Designing an antibody Fv against an archease domain protein

The target is an archease domain-containing protein from Candidatus Omnitrophota, or possibly one domain of it: MKRYEFIEHTADVAVKAYGGSLKELFASAALAMCCVQVSKKGNRPAPALKEAIIKKEEEELEDLLKSWLDELLFYFSSQRLILHRIKALVIKEHALEASVLLEAFDEDFFESKNEIRAVTYNELKVERIRNRWQARIIFDI

The starting design is an antibody Fv with heavy and light variable domains: VH: EVQLVQSGAEVKKPGASVKVSCKASGYDFTISSIYWVRQAPGQGLEWIGEILVAMGLANFNEKFKSRATLTVDTSTSTAYLELSSLRSEDTAVYYCARDFDSYYWGQGTLVTVSS VL: DIQMTQSPSSLSASVGDRVTITCKASQNINNNLAWFQQKPGKAPKGLIRSASTLESGVPSRFSGSGSGTDFTLTISSLQPEDFATYYCQQDYSLPLTFGQGTKVEIK

Here is the predicted structure of the unmutated complex.
Amino acid sequence: MKRYEFIEHTADVAVKAYGGSLKELFASAALAMCCVQVSKKGNRPAPALKEAIIKKEEEELEDLLKSWLDELLFYFSSQRLILHRIKALVIKEHALEASVLLEAFDEDFFESKNEIRAVTYNELKVERIRNRWQARIIFDI
Amino acid sequence: EVQLVQSGAEVKKPGASVKVSCKASGYDFTISSIYWVRQAPGQGLEWIGEILVAMGLANFNEKFKSRATLTVDTSTSTAYLELSSLRSEDTAVYYCARDFDSYYWGQGTLVTVSS
Amino acid sequence: DIQMTQSPSSLSASVGDRVTITCKASQNINNNLAWFQQKPGKAPKGLIRSASTLESGVPSRFSGSGSGTDFTLTISSLQPEDFATYYCQQDYSLPLTFGQGTKVEIK
Repeated sequence: MKRYEFIEHTADVAVKAYGGSLKELFASAALAMCCVQVSKKGNRPAPALKEAIIKKEEEELEDLLKSWLDELLFYFSSQRLILHRIKALVIKEHALEASVLLEAFDEDFFESKNEIRAVTYNELKVERIRNRWQARIIFDI
Repeated sequence: EVQLVQSGAEVKKPGASVKVSCKASGYDFTISSIYWVRQAPGQGLEWIGEILVAMGLANFNEKFKSRATLTVDTSTSTAYLELSSLRSEDTAVYYCARDFDSYYWGQGTLVTVSS
Repeated sequence: DIQMTQSPSSLSASVGDRVTITCKASQNINNNLAWFQQKPGKAPKGLIRSASTLESGVPSRFSGSGSGTDFTLTISSLQPEDFATYYCQQDYSLPLTFGQGTKVEIK
């Protein structure tokens, strides 16, 4: 079963992410964004890790998802840190708290695929269909 | 329900290789990393390495880096540990584990290395 | 590598006793510490994550405390099913490392 997929778009990168729960959906979306940004180049030594605590609260799930992805994108754009692992992710009543481990983007071991400028509101949608969550997300590159 | 089901026990001679499988179910396999941990008889726990499933990116304890290979097959939701150049001190129970949100462990795979 | 040192290595206790196990990290790991319980012949089971957060389904008699380098697992009133070996583990930096374990035996 696919956890996310690229969909056709003329100028930007669009993905659909899926999850059996909201936390799985938000995790899948974060991993999809990471895979839009970077790919591995080869084997590497164990990286140093940096923990970040992310807390967000919004009125709508779409805003919450965007806020979540925006924070991860900010770590990449401001500190050249990419998502290593999500330690914990709790979503209640449109509030999110997460503990993530980040690692340095090291060009010896990663290559940049796309430089994401923004997670857009364009066609942003979070919905539940037949007991499965999905989200459509467009990244401005 | 999250489950990690490992392959059965193995008996190997020194110098051989072993490949242990870990089949995941009940969650999105790609959102997690899979750890590999071993425990020699009567001993504590030793981390071998991890694989970040989405990218297929492996990180190793340096002790094992030259002999261990971690891979995933996302079509079958299965992670693999291969350990080569086996020695008698590699006799242990090998566990896979997942650390997304909550800890889930496989049942363990006994690998016995004897001549 | 970050060394994790548990004490004591073993202890004997009676049902109803308060049991305290300590774990020291060789460097600051913030709250990146987990506790696991392992019974003979079984895989480890998660008890505590992030130093003090109880895993789902774990009885409230278990608690974790500490930050930085010094951490404690406490069992407030030991039950027959709590006789096991307990391990701490750091996930602050790779390689992930475990304490040596603390075996809790019935007196």

Binder residues carry the prefix H: or L: for their chain, and target residues have no prefix. Numbering is sequential along each chain, not by an antibody scheme. Every structure and outcome here is computed, and none is measured.

The site includes a strand running from His84 to Leu89, a helix bearing Lys23, Glu24, Ala27, Ser28 and Leu31, and a loop from Arg44 to Leu49. Lys40, Glu51, Leu101 and Phe110 lie on other strands. Each round makes one change to the working design, the best so far, and is compared with it.

Round 1. L:Ser93, in CDR-L3, is changed to Gln. The serine has no consistent contact with the target. Predicted binding is stronger, and the change enters the working design. The glutamine has no consistent partner in this model either, so the contacts do not explain the gain.

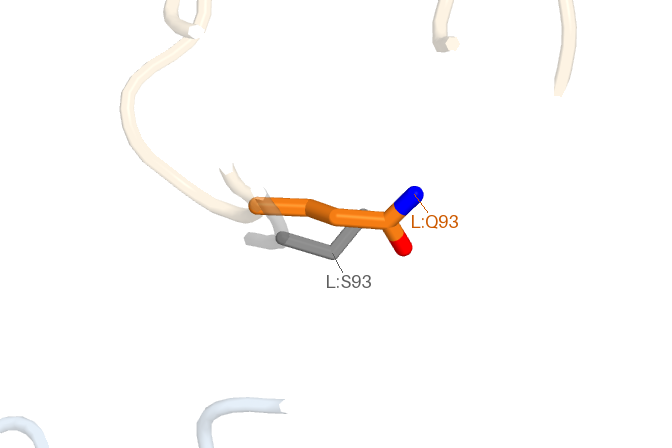
L:Ser93 to Gln, with no target residue near enough to draw; close-ups show the old side chain in gray, the new one in orange and target residues in blue. In every panel, a dashed line is a polar contact in that particular model; some don't hold up in repeat predictions, and the text doesn't count them.

Round 2. The change is L:Asn32 to Asp, in CDR-L1, where the asparagine hydrogen-bonds to Glu51 and Lys87. Predicted affinity is much lower, and the change is dropped. The variant cannot be placed reliably on the target. An amide can both donate and accept hydrogen bonds, which suits a position between an acid and a base. Aspartate cannot donate, and its charge probably repels Glu51.

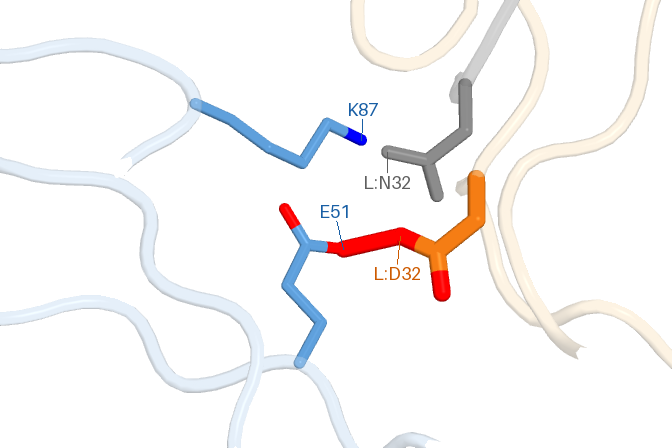
L:Asn32 to Asp, shown with Glu51 and Lys87.

Round 3. H:Ile31 of CDR-H1 rests against the helix at Glu24, Ala27, Ser28 and Leu31, and is changed to Leu. The result is a large predicted loss, so isoleucine stays. The leucine keeps its other helix contacts but misses the target's Leu31. Elsewhere H:Met55 leaves Cys34, while L:Asp91 gains a salt bridge to Arg85. Leucine is the same size as isoleucine but branches farther from the backbone, which suggests that shape matters on this surface.

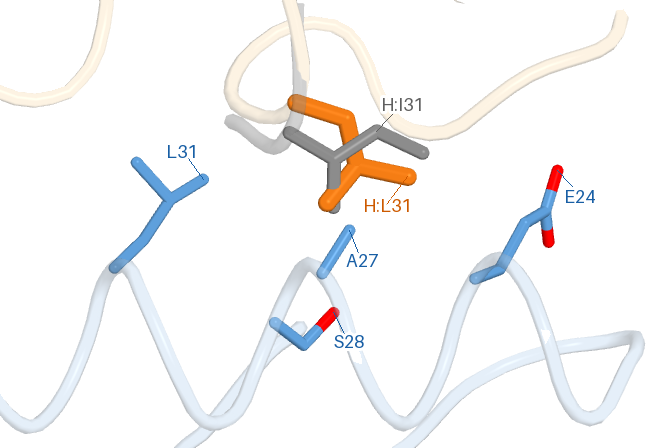
H:Ile31 to Leu, shown with Glu24, Ala27, Ser28 and Leu31.

Round 4. H:Ile31, with the same helix contacts, is changed to Glu. The modelled interaction gets far weaker, and the working design stands. No dependable binding arrangement emerges. A carboxylate here would probably lie beside Glu24 and against the nonpolar Ala27 and Leu31, risking both repulsion and the cost of shedding water.

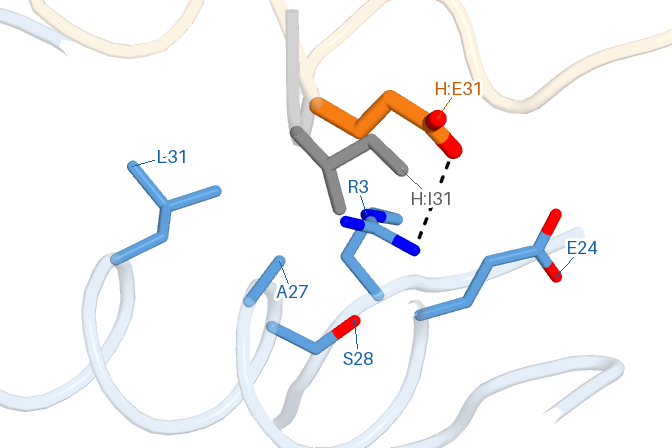
H:Ile31 to Glu, shown with Arg3, Glu24, Ala27, Ser28 and Leu31.

Round 5. In CDR-H2, H:Leu52 lies against His84 and is changed to Ser. The variant comes out far behind in the prediction and is set aside. Serine makes no lasting contact with the target, and H:Ile31 also loses touch with Ser28. The short, polar side chain probably leaves bare the part of the histidine that leucine covers.

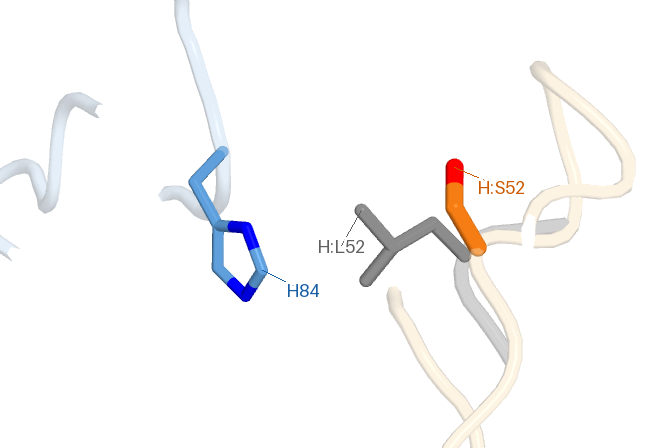
H:Leu52 to Ser, shown with His84.

Round 6. H:Glu50, also in CDR-H2, hydrogen-bonds to His84 and is changed to Phe. Predicted binding is much weaker, so the glutamate is retained. The position of the variant on the target is uncertain. Phenylalanine cannot replace the hydrogen bond, and it likely brings a bulky nonpolar ring into a polar spot near His84 and Arg85.

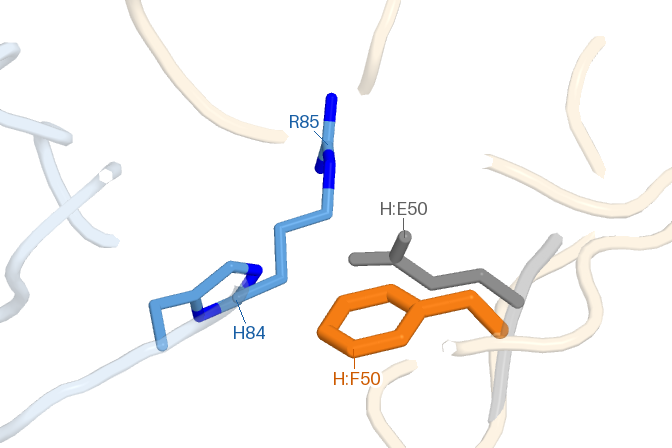
H:Glu50 to Phe, shown with His84 and Arg85.

Round 7. The change is H:Asn59 to Trp, at a CDR-H2 position that hydrogen-bonds to Arg44. Predicted affinity falls sharply, and the change is not kept. The model offers no trustworthy arrangement of the complex. Tryptophan lacks the amide oxygen that can accept a bond from arginine, and its large ring may crowd the target loop.

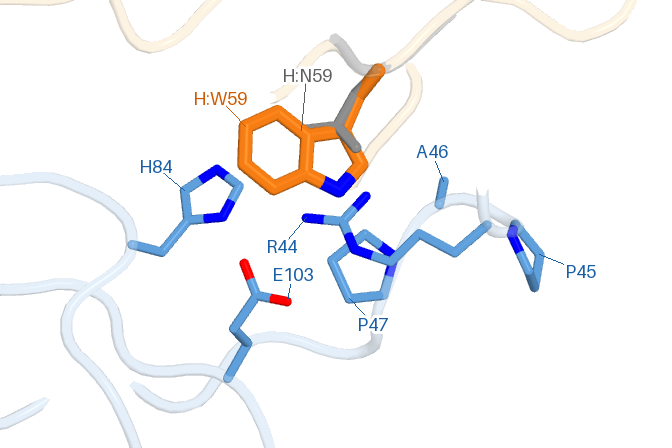
H:Asn59 to Trp, laid onto the earlier design's pose, with Arg44, Pro45, Ala46, Pro47, His84 and Glu103.

Round 8. H:Asp101, in CDR-H3, is changed to Asn. The aspartate touches Lys23 and forms a salt bridge with it, pairs backbone to backbone with Lys87, and hydrogen-bonds to the backbone of Leu89. This gives a predicted gain and is carried forward. Asparagine gives up Lys23, keeps the bonds to the strand and adds contact with Ala88. H:Phe100 now reaches Leu89, and L:Arg49 bonds to the backbone of Lys87. H:Met55 trades Cys34 and Val38 for Phe110, and H:Ile31 leaves Ser28. A neutral amide may sit against the strand more easily than a carboxylate, enough to outweigh the salt bridge.

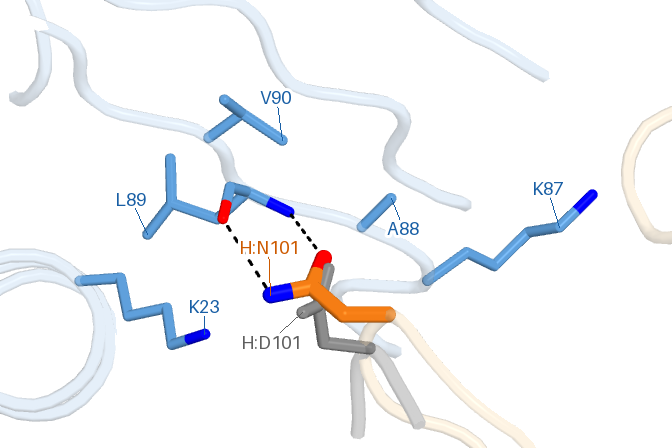
H:Asp101 to Asn, shown with Lys23, Lys87, Ala88, Leu89 and Val90.

Round 9. H:Ser33 of CDR-H1, which only grazes Arg85, is changed to Tyr. The modelled interaction gets much weaker, and serine remains. The tyrosine lies against His84 and Arg85 and hydrogen-bonds to His84, including its backbone. However, H:Leu52 loses His84, and L:Gln93 loses the contact and backbone hydrogen bond it has by now formed with Leu49. The ring seems to win its contacts by displacing existing ones.

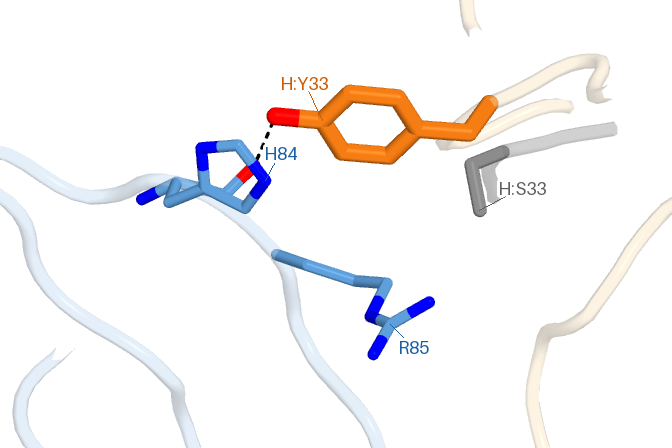
H:Ser33 to Tyr, shown with His84 and Arg85.

Round 10. H:Ile31, now touching Glu24, Ala27 and Leu31, is changed to Gln. Predicted binding is far weaker, and the change is discarded. The variant has no reliable placement. Since glutamine is neutral, charge alone is unlikely to explain round 4. Taken together, the variants suggest a need for isoleucine's particular nonpolar shape.

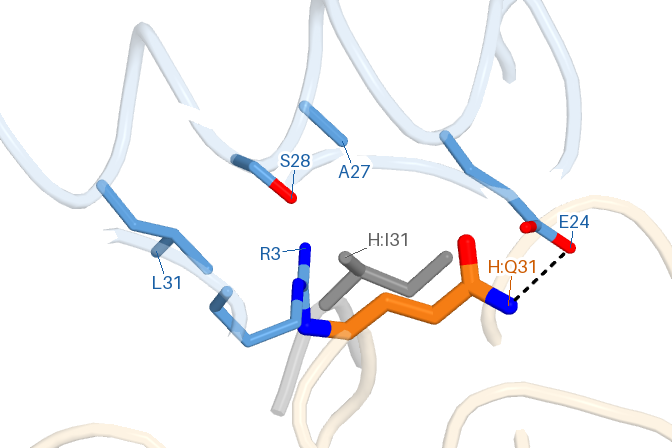
H:Ile31 to Gln, shown with Arg3, Glu24, Ala27, Ser28 and Leu31.

Round 11. H:Ile31 to Leu is tried again, this time with H:Asn101 present and the isoleucine against Glu24, Ala27 and Leu31. It comes out far behind in the prediction, leaving the working design as it is. Leucine again touches Ser28 and misses Leu31. H:Tyr35 and L:Asp91 gain bonds to Arg85, but L:Asn30 loses its hydrogen bond to Glu51, and L:Asn32 loses its bonds to Glu51 and Lys87. A poor fit on the helix may shift the Fv enough to disturb the light chain.

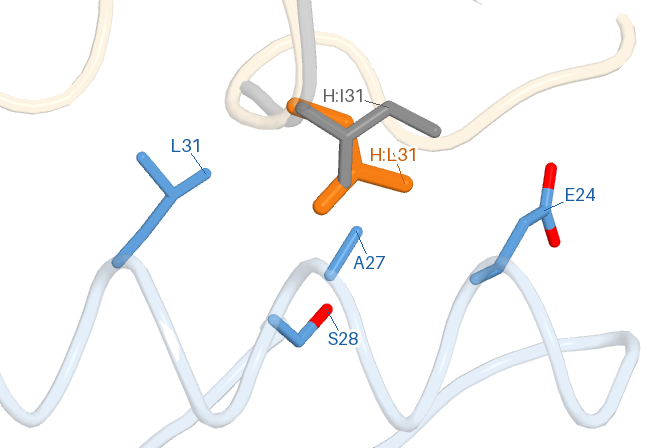
H:Ile31 to Leu, shown with Glu24, Ala27, Ser28 and Leu31.

Round 12. In CDR-L3, L:Tyr92 brushes Leu49 and Glu51 and is changed to Leu. Predicted affinity is higher, and leucine joins the working design. It makes light contact with the same residues and with Leu101, while L:Arg49 loses its bond to the backbone of Lys87. A smaller aliphatic side chain may suit the neighbouring target leucines, though such faint contacts explain little.

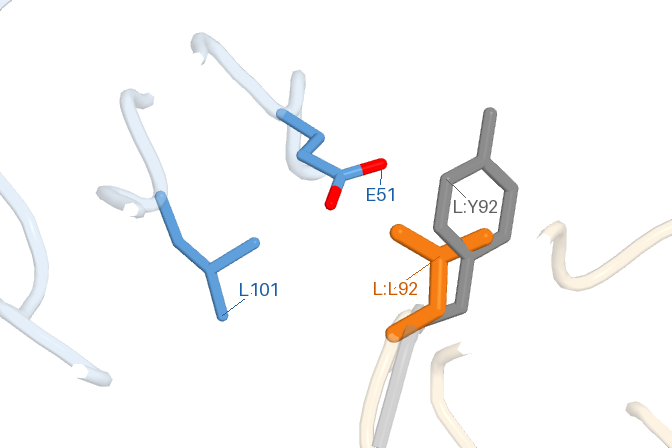
L:Tyr92 to Leu, shown with Glu51 and Leu101.

Round 13. H:Ser33 to Tyr is repeated with L:Leu92 in place, the serine still just touching Arg85. The outcome is a predicted loss, and the change is left out. Tyrosine engages His84 and Arg85 as before, and H:Glu50 gains a salt bridge to Arg85. H:Leu52 again loses His84, H:Met55 leaves Phe110, and H:Asp99 loses its backbone hydrogen bond to Arg85. The recurring loss at H:Leu52 suggests that tyrosine and leucine compete for the histidine.

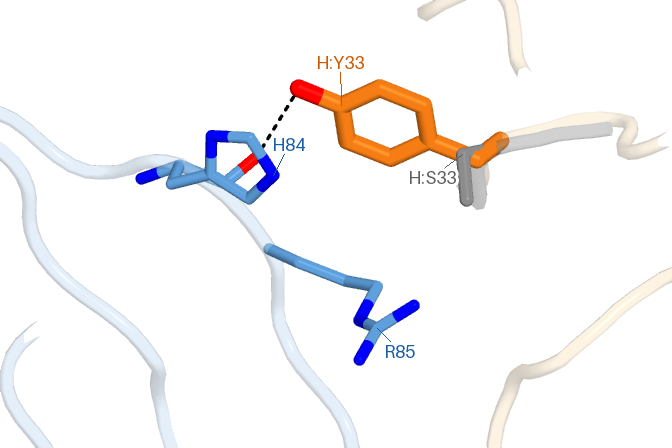
H:Ser33 to Tyr, shown with His84 and Arg85.

Round 14. L:Leu96, a CDR-L3 residue without a regular target partner, is changed to Phe. Predicted binding is about the same, and the working design keeps leucine. The ring reaches Leu49, H:Ser33 and H:Glu50 gain bonds to Arg85, and L:Leu94 meets Pro47, while H:Leu57 leaves Lys40. There appears to be room for a ring, but the added contacts bring no clear advantage.

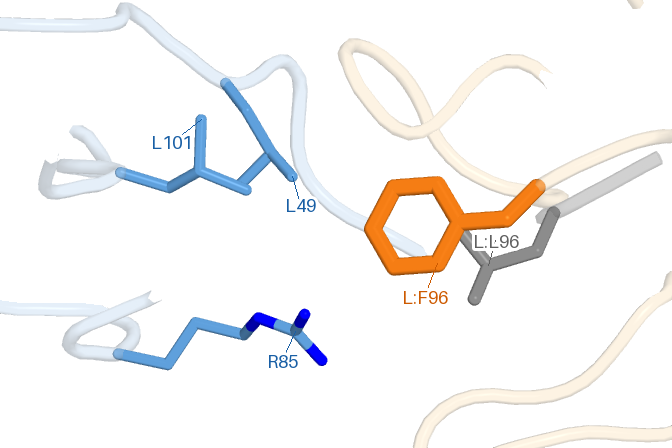
L:Leu96 to Phe, shown with Leu49, Arg85 and Leu101.

Round 15. The change is H:Ser32 to Phe, in CDR-H1, where the serine has no persistent target contact. The modelled interaction gets weaker, so the change is not adopted. The ring only skims Glu24 and Ala27. H:Phe100 moves from Ala27 to Lys23, and H:Leu57 loses Arg44. The added bulk may push H:Phe100 out of its place while contributing little itself.

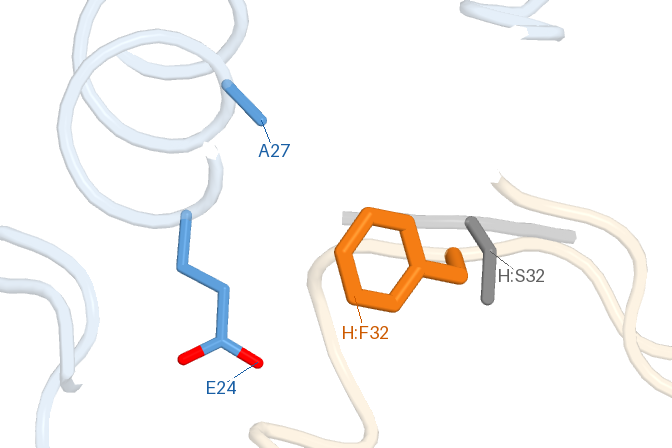
H:Ser32 to Phe, shown with Glu24 and Ala27.

Round 16. H:Gly56 of CDR-H2, whose backbone hydrogen-bonds to Lys40, is changed to Lys. Predicted affinity is essentially unchanged, and glycine stays. The backbone bond persists and the new side chain finds no partner. It probably points into solvent, which would explain why a positive charge is tolerated near Lys40.

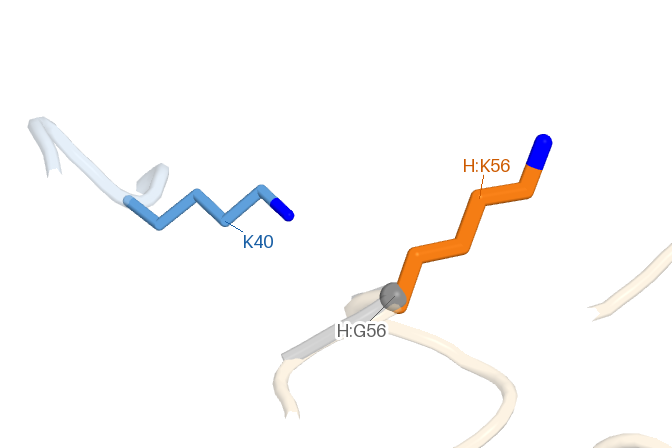
H:Gly56 to Lys, shown with Lys40.

Round 17. L:Asn32, still hydrogen-bonded to Glu51 and Lys87, is changed to His. Predicted binding is weaker, and asparagine is kept. Histidine preserves these bonds and presses against both residues. L:Leu94 gains Pro47, but L:Gln93 no longer rests on Leu49. Unlike aspartate, histidine can serve both partners, yet its larger ring may unsettle the adjacent CDR-L3.

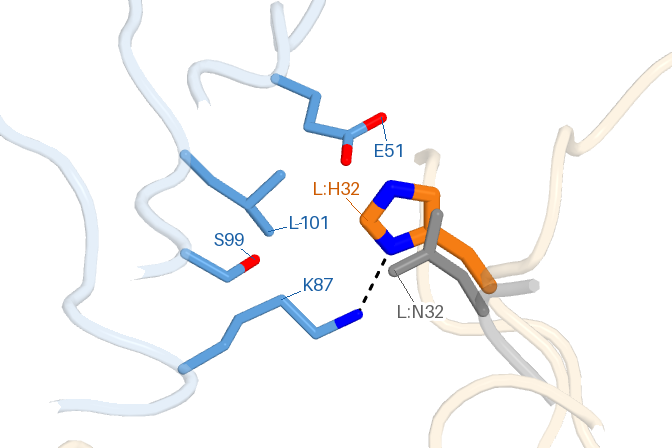
L:Asn32 to His, shown with Glu51, Lys87, Ser99 and Leu101.

The best design overall is the one from round 12, which combines L:Ser93 to Gln, H:Asp101 to Asn and L:Tyr92 to Leu. Its predicted binding is much stronger than that of the start, and its interface is modelled with confidence.

Its sequence is: VH: EVQLVQSGAEVKKPGASVKVSCKASGYDFTISSIYWVRQAPGQGLEWIGEILVAMGLANFNEKFKSRATLTVDTSTSTAYLELSSLRSEDTAVYYCARDFNSYYWGQGTLVTVSS VL: DIQMTQSPSSLSASVGDRVTITCKASQNINNNLAWFQQKPGKAPKGLIRSASTLESGVPSRFSGSGSGTDFTLTISSLQPEDFATYYCQQDLQLPLTFGQGTKVEIK

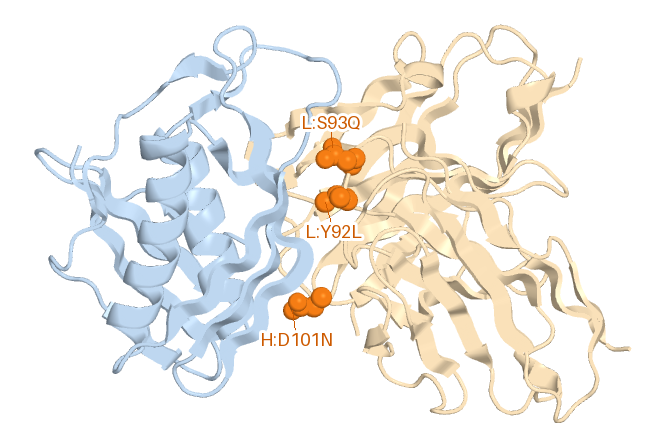
The whole final complex, with the target in pale blue, the binder in pale orange and the side chains that differ from the start as orange spheres.

The predictions favor a binder that grips the strand from His84 to Leu89. His84 is best served by a hydrogen-bonding side chain such as H:Glu50 and nonpolar cover from H:Leu52. At H:101, a neutral amide is preferred to an acid. In the final model H:Asp99 and L:Asp91 pair with Arg85 and Lys87, and H:Phe100 spans Ala27, Ile86 and Leu89, although these positions are not varied.

On the helix, the predictions favor isoleucine at H:31, reaching the target's Leu31. Small amides suit L:32, between Glu51 and Lys87, and H:59, beside Arg44. Near Leu49, leucine is favored at L:92 and glutamine at L:93, where it ends up touching that residue and bonding to its backbone. H:56 and L:96 tolerate the larger residues tried, without predicted benefit.

The changes to avoid are an acid at L:32, a polar or differently branched residue at H:31, a short polar residue at H:52, and rings at H:32, H:33, H:50, H:59 or L:32. On this target, the predictions favor preserving a close fit over adding contacts that displace it.